Antibody variants against the fibronectin type-III domain of exoglucanase A

The starting design is an antibody Fv that sits across several strands and a short loop of its target, the fibronectin type-III domain of Cellulomonas fimi exoglucanase A.

Target sequence: VPTGLTAGTTTATSVPLSWTASTDNVAVTGYDVYRGTTLVGTTAATSYTVTGLTPATAYSFTVRAKDAAGNVSAASAAAAATTQSG

Starting design: VH: QVQLVQSGAEVKKPGASVKVSCKAFGYTFLLQSIHWVRQAPGQGLEWVGWINSYTGTTNYAQKFQGRVTMTRDTSISTAYMELSRLRSDDTAVYYCARESETNDGLAIWGQGTMVTVSS VL: DIQMTQSPSSVSASVGDRVTIACRASESVLALLNWYQQRPGKAPQLLIYAASNLESGVPSRFSGSGSGTDFTLTINSLQPEDFATYYCQQTLTLLLTFGGGTKLEIK

Modelled complex:
């Protein structure tokens, strides 16, 4: 399970996210990034910038680790962020 | 044009199971999760759970853990909710709903499926 | 789970009135709160997302405010079509919860 999910400085349409690599999943190959229940990206890194968002809007994000076999972890604690006004 | 069309009304006896379908039209099914929300006659909305259409990942409300199973068939753009060990207080309209493309609000709702559980 | 409490459970008002409906969360949901309208016999419709943003097509007489635990939905200049039940919903967690609803009756 990824930990330490945080949102950095937003723009009107994007939220940069970062987290701590999951130490509980030995064969982690990547991470799935969710906005609410919607998958918005996948990455091998421990950061991801979500784009295409509506200005002045609050969002909740979670991350799940995955391994080469496609197994996914439980979701991280949520990180929320509000985009800037446009 | 974007719509969710649900299977028809069901009448079941206590102890049975019911499986409600929700077919998506007018958008790419994999892009949005499907939520299930029920409403007993004269009562408020009760969230049952959601399924991510792409990954198949699910989350269920605590009260339905162990009795509900949500699945989807991506080849026919259809989500399913199966509720087992039915009892009379499961009588409700069951809605499927989809999140907005740009926010977490449930912007598109199916027409609802009445499930009646009576002896 | 985060519990959502709405008040009042029902309200009666006249066309042209200003009506406010409250929603309280058992713990902070930041601004991650939606409002829905449900007319009798119909599926719910999204009105407001993220506490204060109007969904496309929603009349400007509707507004939302609040953050943390206390939220309000306001209808300015109530119209006959606003007869409905209104629900709040938190979306901070993956275990979403609705409030118990507020029924608005128009005379």
């Amino acid at each position: 399970v990824p930990t330490g999910l945080t949102a950095g400085t937003t723009t009107a349409t994007s939220v940069p996210l970062s987290w701590t690599a999951s130490t509980d999943n030995v064969a982690v190959t990547g991470y799935d990034v969710y906005r609410g229940t919607t998958l918005v990206g996948t990455t091998a890194a421990t950061s991801y910038t979500v784009t295409g968002l509506t200005p002045a809007t609050a969002y909740s994000f979670t991350v799940r680790a995955k391994d080469a076999a496609g197994n996914v972890s439980a979701a991280s604690a949520a990180a929320a962020a509000t985009t800037q006004s446009g | 044009q974007v719509q969710l069309v649900q299977s028809g009304a069901e009448v079941k006896k206590p102890g049975a199971s019911v499986k409600v379908s929700c077919k998506a039209f007018g958008y790419t099914f994999l892009l949005q999760s499907i939520h299930w929300v029920r409403q007993a006659p004269g009562q408020g909305l009760e969230w049952v759970g959601w399924i991510n259409s792409y990954t198949g990942t699910t989350n269920y409300a605590q009260k339905f853990q162990g009795r509900v199973t949500m699945t989807r068939d991506t080849s026919i753009s259809t989500a399913y909710m199966e509720l087992s060990r039915l009892r009379s207080d499961d009588t409700a309209v069951y809605y499927c709903a989809r999140e907005s493309e740009t926010n977490d609000g449930l912007a598109i709702w199916g027409q609802g499926t009445m499930v009646t559980v009576s002896s | 789970d985060i519990q959502m409490t709405q008040s009042p459970s029902s309200v009666s008002a006249s066309v042209g009135d200003r009506v406010t409906i409250a929603c309280r969360a058992s713990e902070s949901v930041l601004a991650l709160l939606n409002w829905y309208q449900q007319r009798p016999g119909k599926a719910p419709q999204l009105l407001i997302y993220a506490a204060s943003n109007l969904e496309s097509g929603v009349p400007s007489r509707f507004s939302g405010s609040g953050s943390g635990t206390d939220f309000t939905l306001t209808i300015n200049s109530l119209q006959p079509e606003d007869f409905a039940t209104y629900y709040c919903q938190q979306t901070l967690t993956l275990l979403l919860t609705f409030g118990g609803g507020t029924k608005l009756e128009i005379k």

Numbering runs sequentially along each chain, and binder residues are marked VH or VL. VH S33, N52 and E99 hydrogen-bond to the target's loop residue T37, and VH W50 rests against it. VH Y54 lies on target L39, while the backbones of VH E101 and T102 bond to target R35 and Y59, respectively. VL L32 covers target A58, Y59 and S60, and VL Y49 meets target T57. Every structure and binding verdict here is a prediction from a computed interface, not a measurement.

1. Q: Assuming the VL L32->F mutant were built, would it beat the starting design at binding? A: Probably not; it is predicted to fall far short. Leucine fits against target A58, Y59 and S60, whereas the phenylalanine mutant cannot be placed reliably. The ring may be too bulky for this strand.

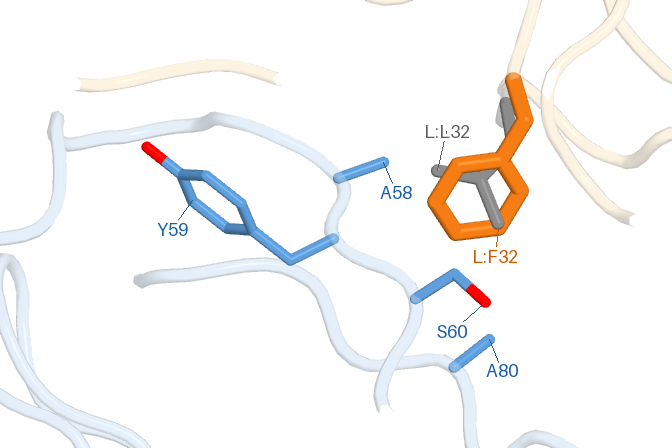
VL L32->F, with the old side chain gray, the new one orange, and target A58, Y59, S60 and A80 blue. The close-ups each come from a single predicted structure, whose polar contacts are dashed; the discussion ignores those that don't recur across predictions.

2. Q: Is binding increased, decreased or unchanged by VH N52->K/VH E101->D? A: Greatly decreased, by prediction. The original residues bond to the target's T37 backbone and R35, respectively. No dependable model of the mutant complex emerges, and neither replacement can be blamed alone.

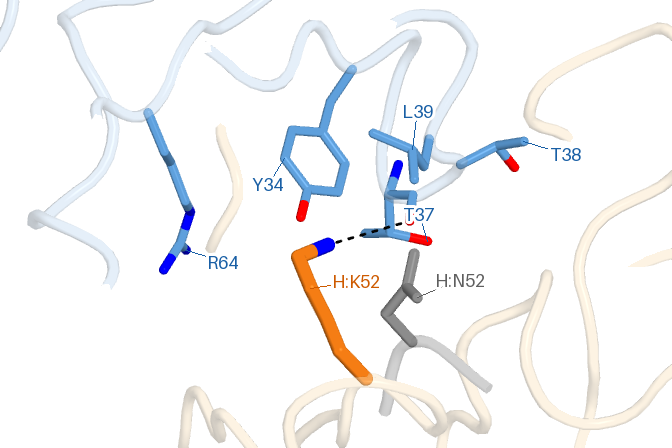
VH N52->K beside target Y34, T37, T38, L39 and R64.

3. Q: Does binding get worse or better with VH E101->Q? A: Most likely neither, the model says. Both residues reach target R35 through their own backbone, which may be why the negative charge is dispensable.

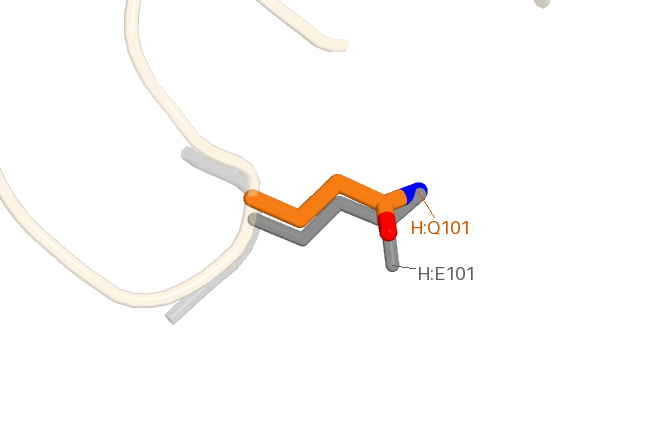
VH E101->Q, with no target residue near enough to be drawn.

4. Q: Does VH S33->R/VL N53->H render the binder less effective? A: Yes, far less effective in the prediction. VH S33 nestles against target T37 and bonds to it, while VL N53 only grazes target A56 and T57. The mutant has no trustworthy placement. Crowding by arginine is plausible, but the pair does not isolate it.

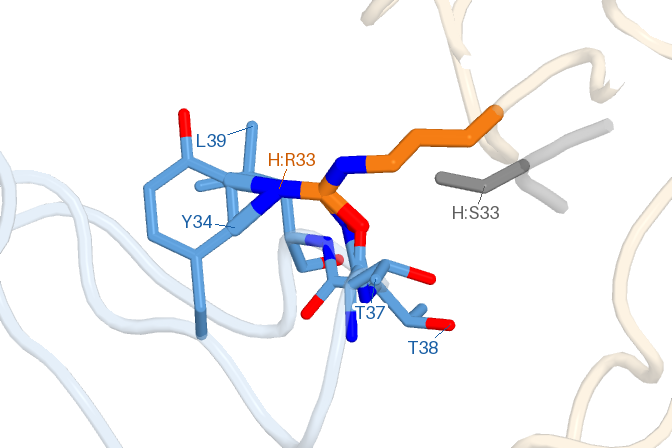
VH S33->R beside target Y34, T37, T38 and L39.

5. Q: If built, would VH N103->W bind better than the current lead? A: Probably not; they are predicted to be even. Asparagine hardly reaches target R35. With tryptophan, the backbones of VH W103 and S100 bond to it, VH D104 forms a salt bridge with it, and VH T102 bonds to target T54. These additions leave the tie unexplained.

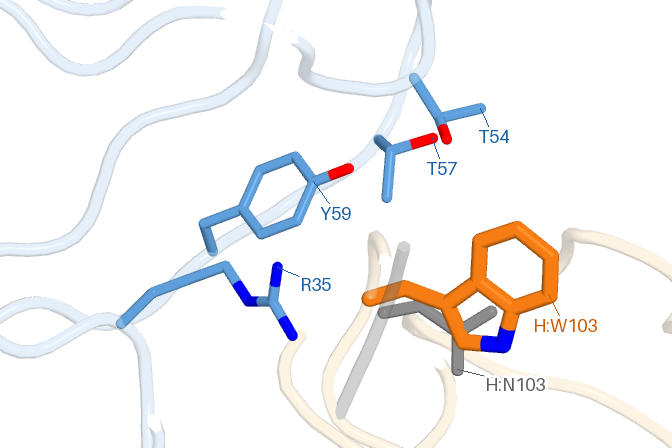
VH N103->W with target R35, T54, T57 and Y59.

6. Q: How would you classify the effect of VH Y54->L on binding: increased, decreased or unchanged? A: About unchanged, as computed. Tyrosine lies against target L39 and leucine only brushes it, suggesting that this contact contributes little.

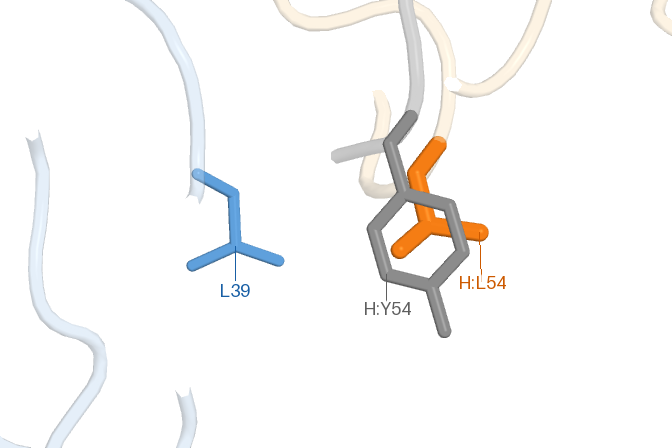
VH Y54->L next to target L39.

7. Q: Can you tell whether binding gets worse or better with VH S33->Q? A: Much worse, by prediction. Serine bonds to both the backbone and side chain of target T37, but glutamine yields no credible bound arrangement. As with arginine, a long side chain probably lacks room.

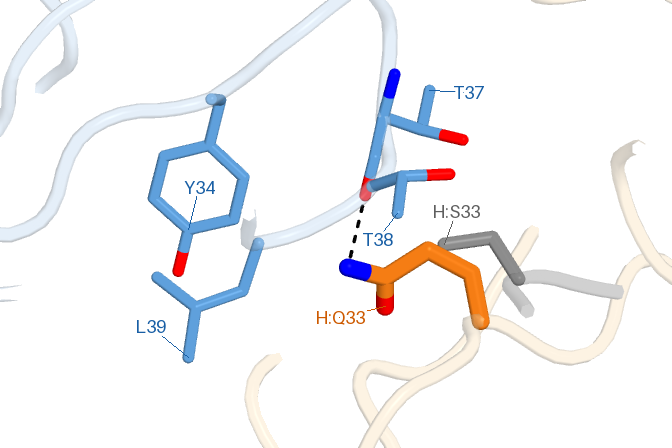
VH S33->Q beside target Y34, T37, T38 and L39.

8. Q: Does VH N52->L make the binder less effective? A: No, it is predicted to be more effective, and it becomes the current lead. Leucine trades a bond to the target's T37 backbone for packing against target Y34, T37 and R64. VH L31 gains a backbone-to-backbone bond with target L39, VH Q32 bonds to target T38, and VH T55 meets target V72, while VH S33 loses one bond to target T37. A nonpolar side chain seems to suit the tyrosine ring and arginine stem here.

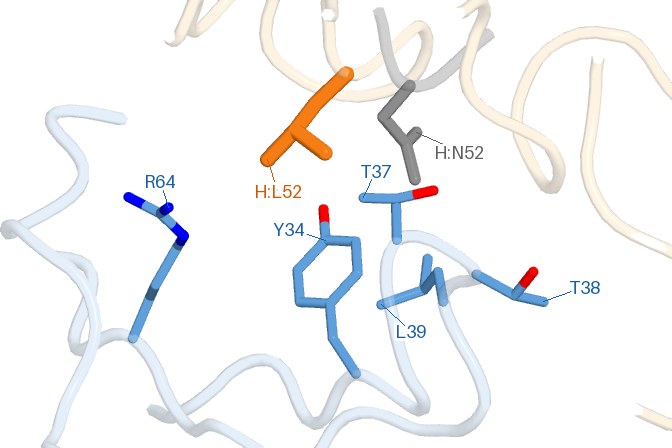
VH N52->L among target Y34, T37, T38, L39 and R64.

9. Q: Assuming VL A50->I were built, would it beat the current lead? A: Probably not; its expected binding is far weaker. Alanine just skims target T57 and A58, and with isoleucine the complex cannot be modelled with confidence. The gap may be too narrow for a branched side chain.

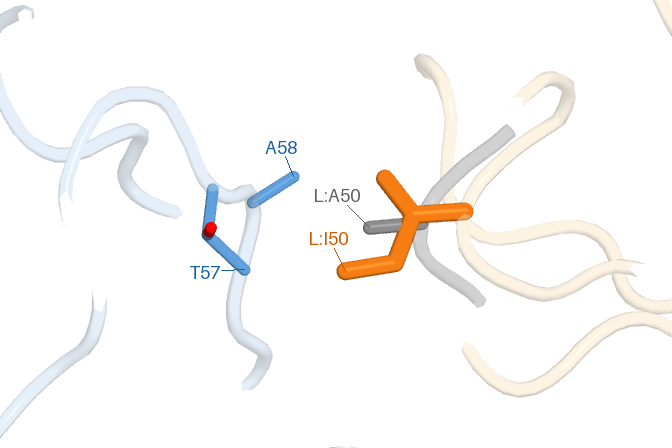
VL A50->I next to target T57 and A58.

10. Q: Does VH S33->T/VH L52->Q leave binding increased, decreased or unchanged? A: Decreased, in the model. Threonine keeps serine's contacts with target T37, while glutamine touches target Y34 and L39 instead of Y34, T37 and R64. The contacts that VH L31, Q32 and T55 gained in mutant 8 vanish, although new ones form with target R35 and T37. Either losing leucine or enlarging VH position 33 could be responsible.

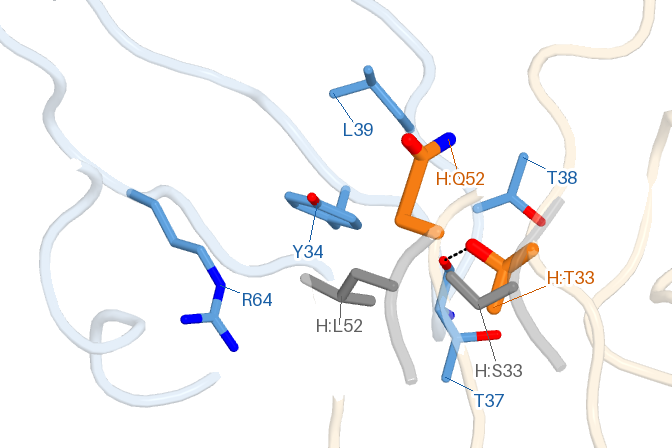
VH S33->T/VH L52->Q with target Y34, T37, T38, L39 and R64.

11. Q: Is binding worse or better with VH T57->Q/VL A31->W? A: Neither is expected. Threonine scarcely touches target R64, whereas glutamine bonds to it and to the backbone of target V72 and S73, and leans on V72. Tryptophan, like alanine, stays at the fringe near target A58. The contacts do not explain why the extra bonds bring nothing.

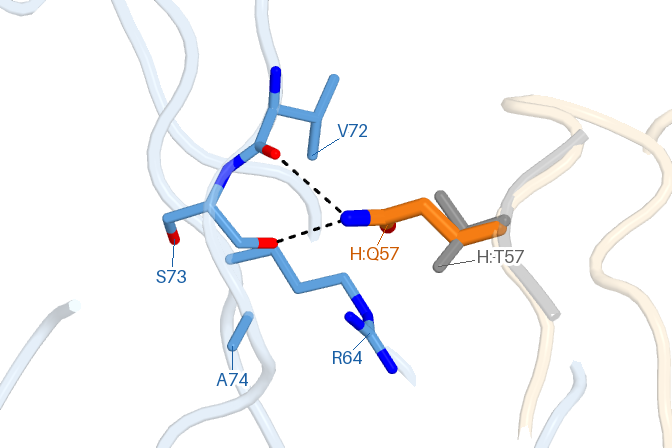
VH T57->Q with target R64, V72, S73 and A74.

12. Q: Does VH L31->N render the binder less effective? A: No; about equally effective, as modelled. VH S33 regains a bond to target T37, and the backbone pairing of VH position 31 with target L39 survives, presumably because it needs no particular side chain.

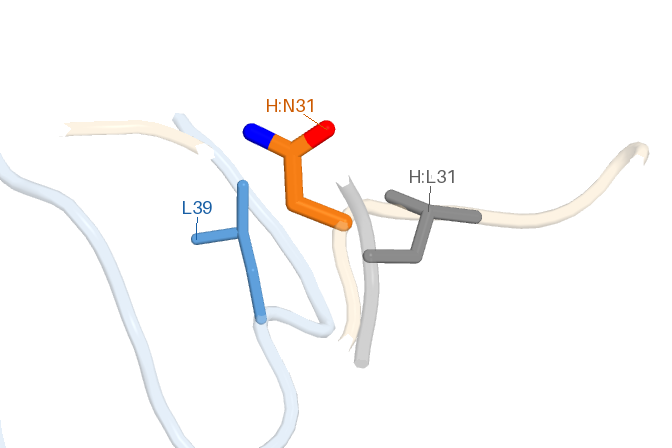
VH L31->N next to target L39.

13. Q: Would VH L31->N/VH Y54->R, once built, outdo the current lead? A: Probably not; predicted binding is level. Asparagine again preserves the backbone bond to target L39. Tyrosine rests on target D32 and L39; arginine keeps the latter contact and forms a salt bridge with D32, but also approaches target K66. Repulsion may cancel the attraction.

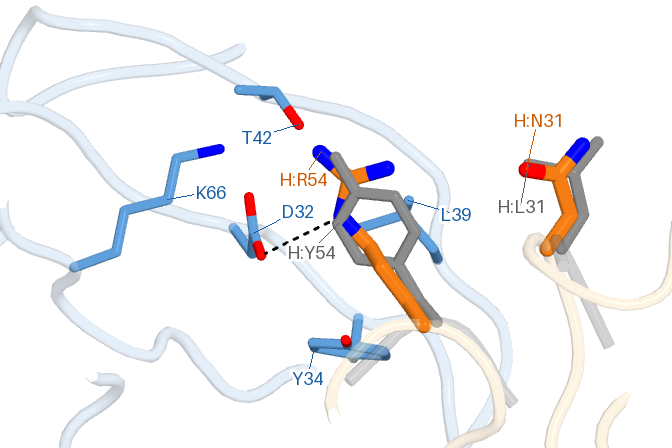
VH L31->N/VH Y54->R with target D32, Y34, L39, T42 and K66.

14. Q: Would you class binding with VH Q32->F/VH T57->V as increased, decreased or unchanged? A: Increased, by prediction, so both replacements join the current lead. Phenylalanine packs against target T38 where glutamine made a hydrogen bond. Valine settles on target V72, whereas threonine only grazed target R64. VH S33 also shifts its bond from the backbone of target T37 to its side chain. Added nonpolar contact probably helps, though neither replacement can take the credit alone.

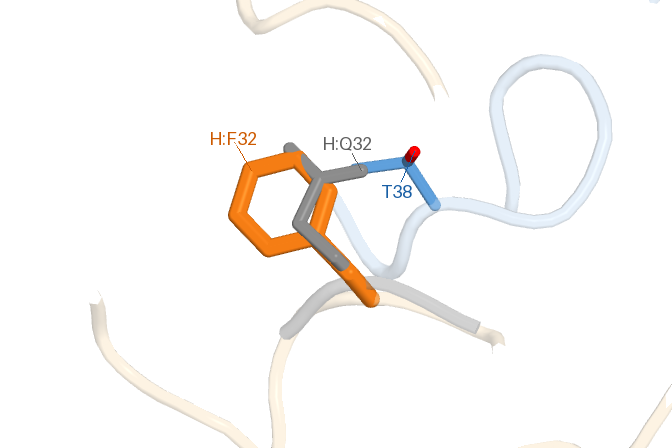
VH Q32->F next to target T38.

15. Q: Can you say whether VH H35->R makes binding worse or better? A: Worse, according to the model. Arginine keeps histidine's hydrogen bond to target T37 and adds packing, and the VH N103 backbone bonds to target R35. These contacts do not account for the loss; accommodating a long, charged side chain may be costly.

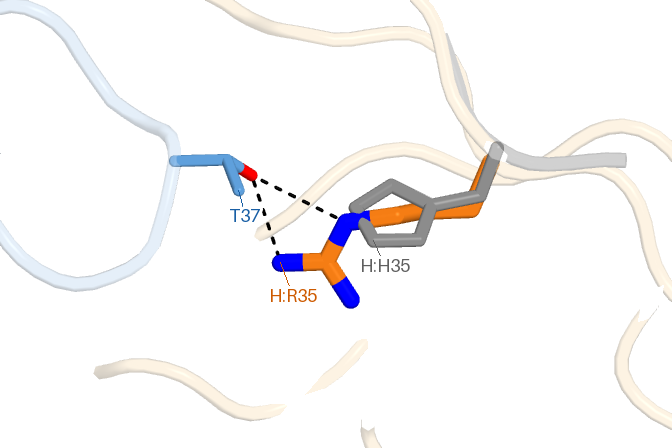
VH H35->R next to target T37.

16. Q: Does VH F32->Y leave the binder less effective? A: No; it is expected to be about as effective. Both rings lie against target T38, and the hydroxyl appears to matter little. Phenylalanine stays.

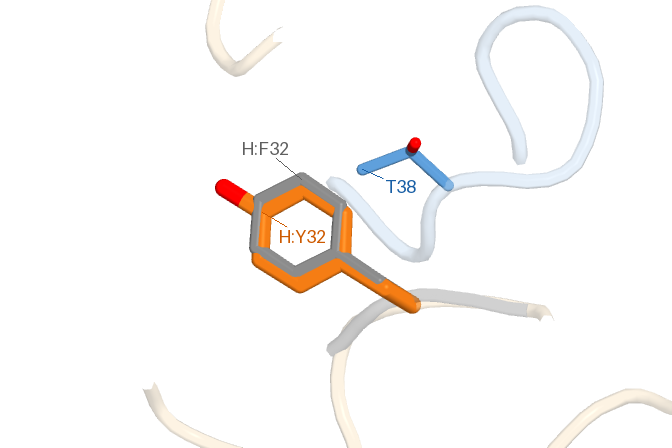
VH F32->Y next to target T38.

17. Q: Assuming VH S33->A were built, would it beat the current lead at binding? A: Most likely yes, by prediction, and it is kept. Alanine gives up serine's hydrogen bond to target T37 but still sits against it. With VH H35 and E99 bonding to that threonine, a compact fit may matter more than another hydroxyl.

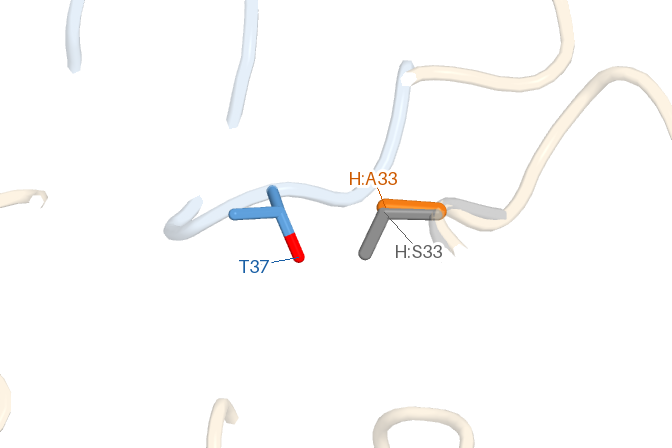
VH S33->A next to target T37.

The best design of the series carries VH Q32->F/VH S33->A/VH N52->L/VH T57->V and is predicted to bind far better than the start, with a confidently modelled interface.

Final design: VH: QVQLVQSGAEVKKPGASVKVSCKAFGYTFLLFAIHWVRQAPGQGLEWVGWILSYTGVTNYAQKFQGRVTMTRDTSISTAYMELSRLRSDDTAVYYCARESETNDGLAIWGQGTMVTVSS VL: DIQMTQSPSSVSASVGDRVTIACRASESVLALLNWYQQRPGKAPQLLIYAASNLESGVPSRFSGSGSGTDFTLTINSLQPEDFATYYCQQTLTLLLTFGGGTKLEIK

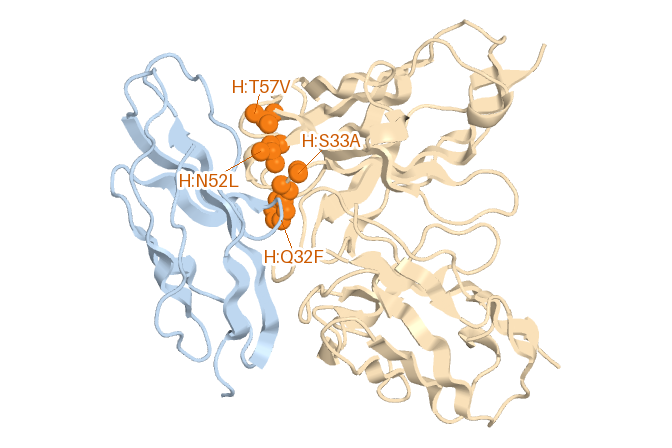
The whole final complex, with the target pale blue, the binder pale orange and the side chains that differ from the start as orange spheres.

The predictions favor a close fit around target T37 and T38. VH E99 and H35 supply hydrogen bonds there, VH W50 supplies packing, and VH position 33 does best with tiny alanine. Around this center they favor nonpolar side chains: leucine at VH 52 against target Y34 and R64 and, introduced as a pair, an aromatic ring at VH 32 on target T38 with valine at VH 57 on target V72. VH 31 and 101 bond through their backbones and, like VH 54, tolerate some change. Along target T57 to S60, the predictions favor keeping leucine at VL 32 and alanine at VL 50.

They argue against long side chains at VH 33, arginine at VH 35, and extra bulk at VL 32 or 50. Lysine and glutamine at VH 52 are also suspect, though each appears only alongside another replacement. Extra hydrogen bonds or salt bridges to target D32, R35 or R64 are not enough by themselves to improve predicted binding.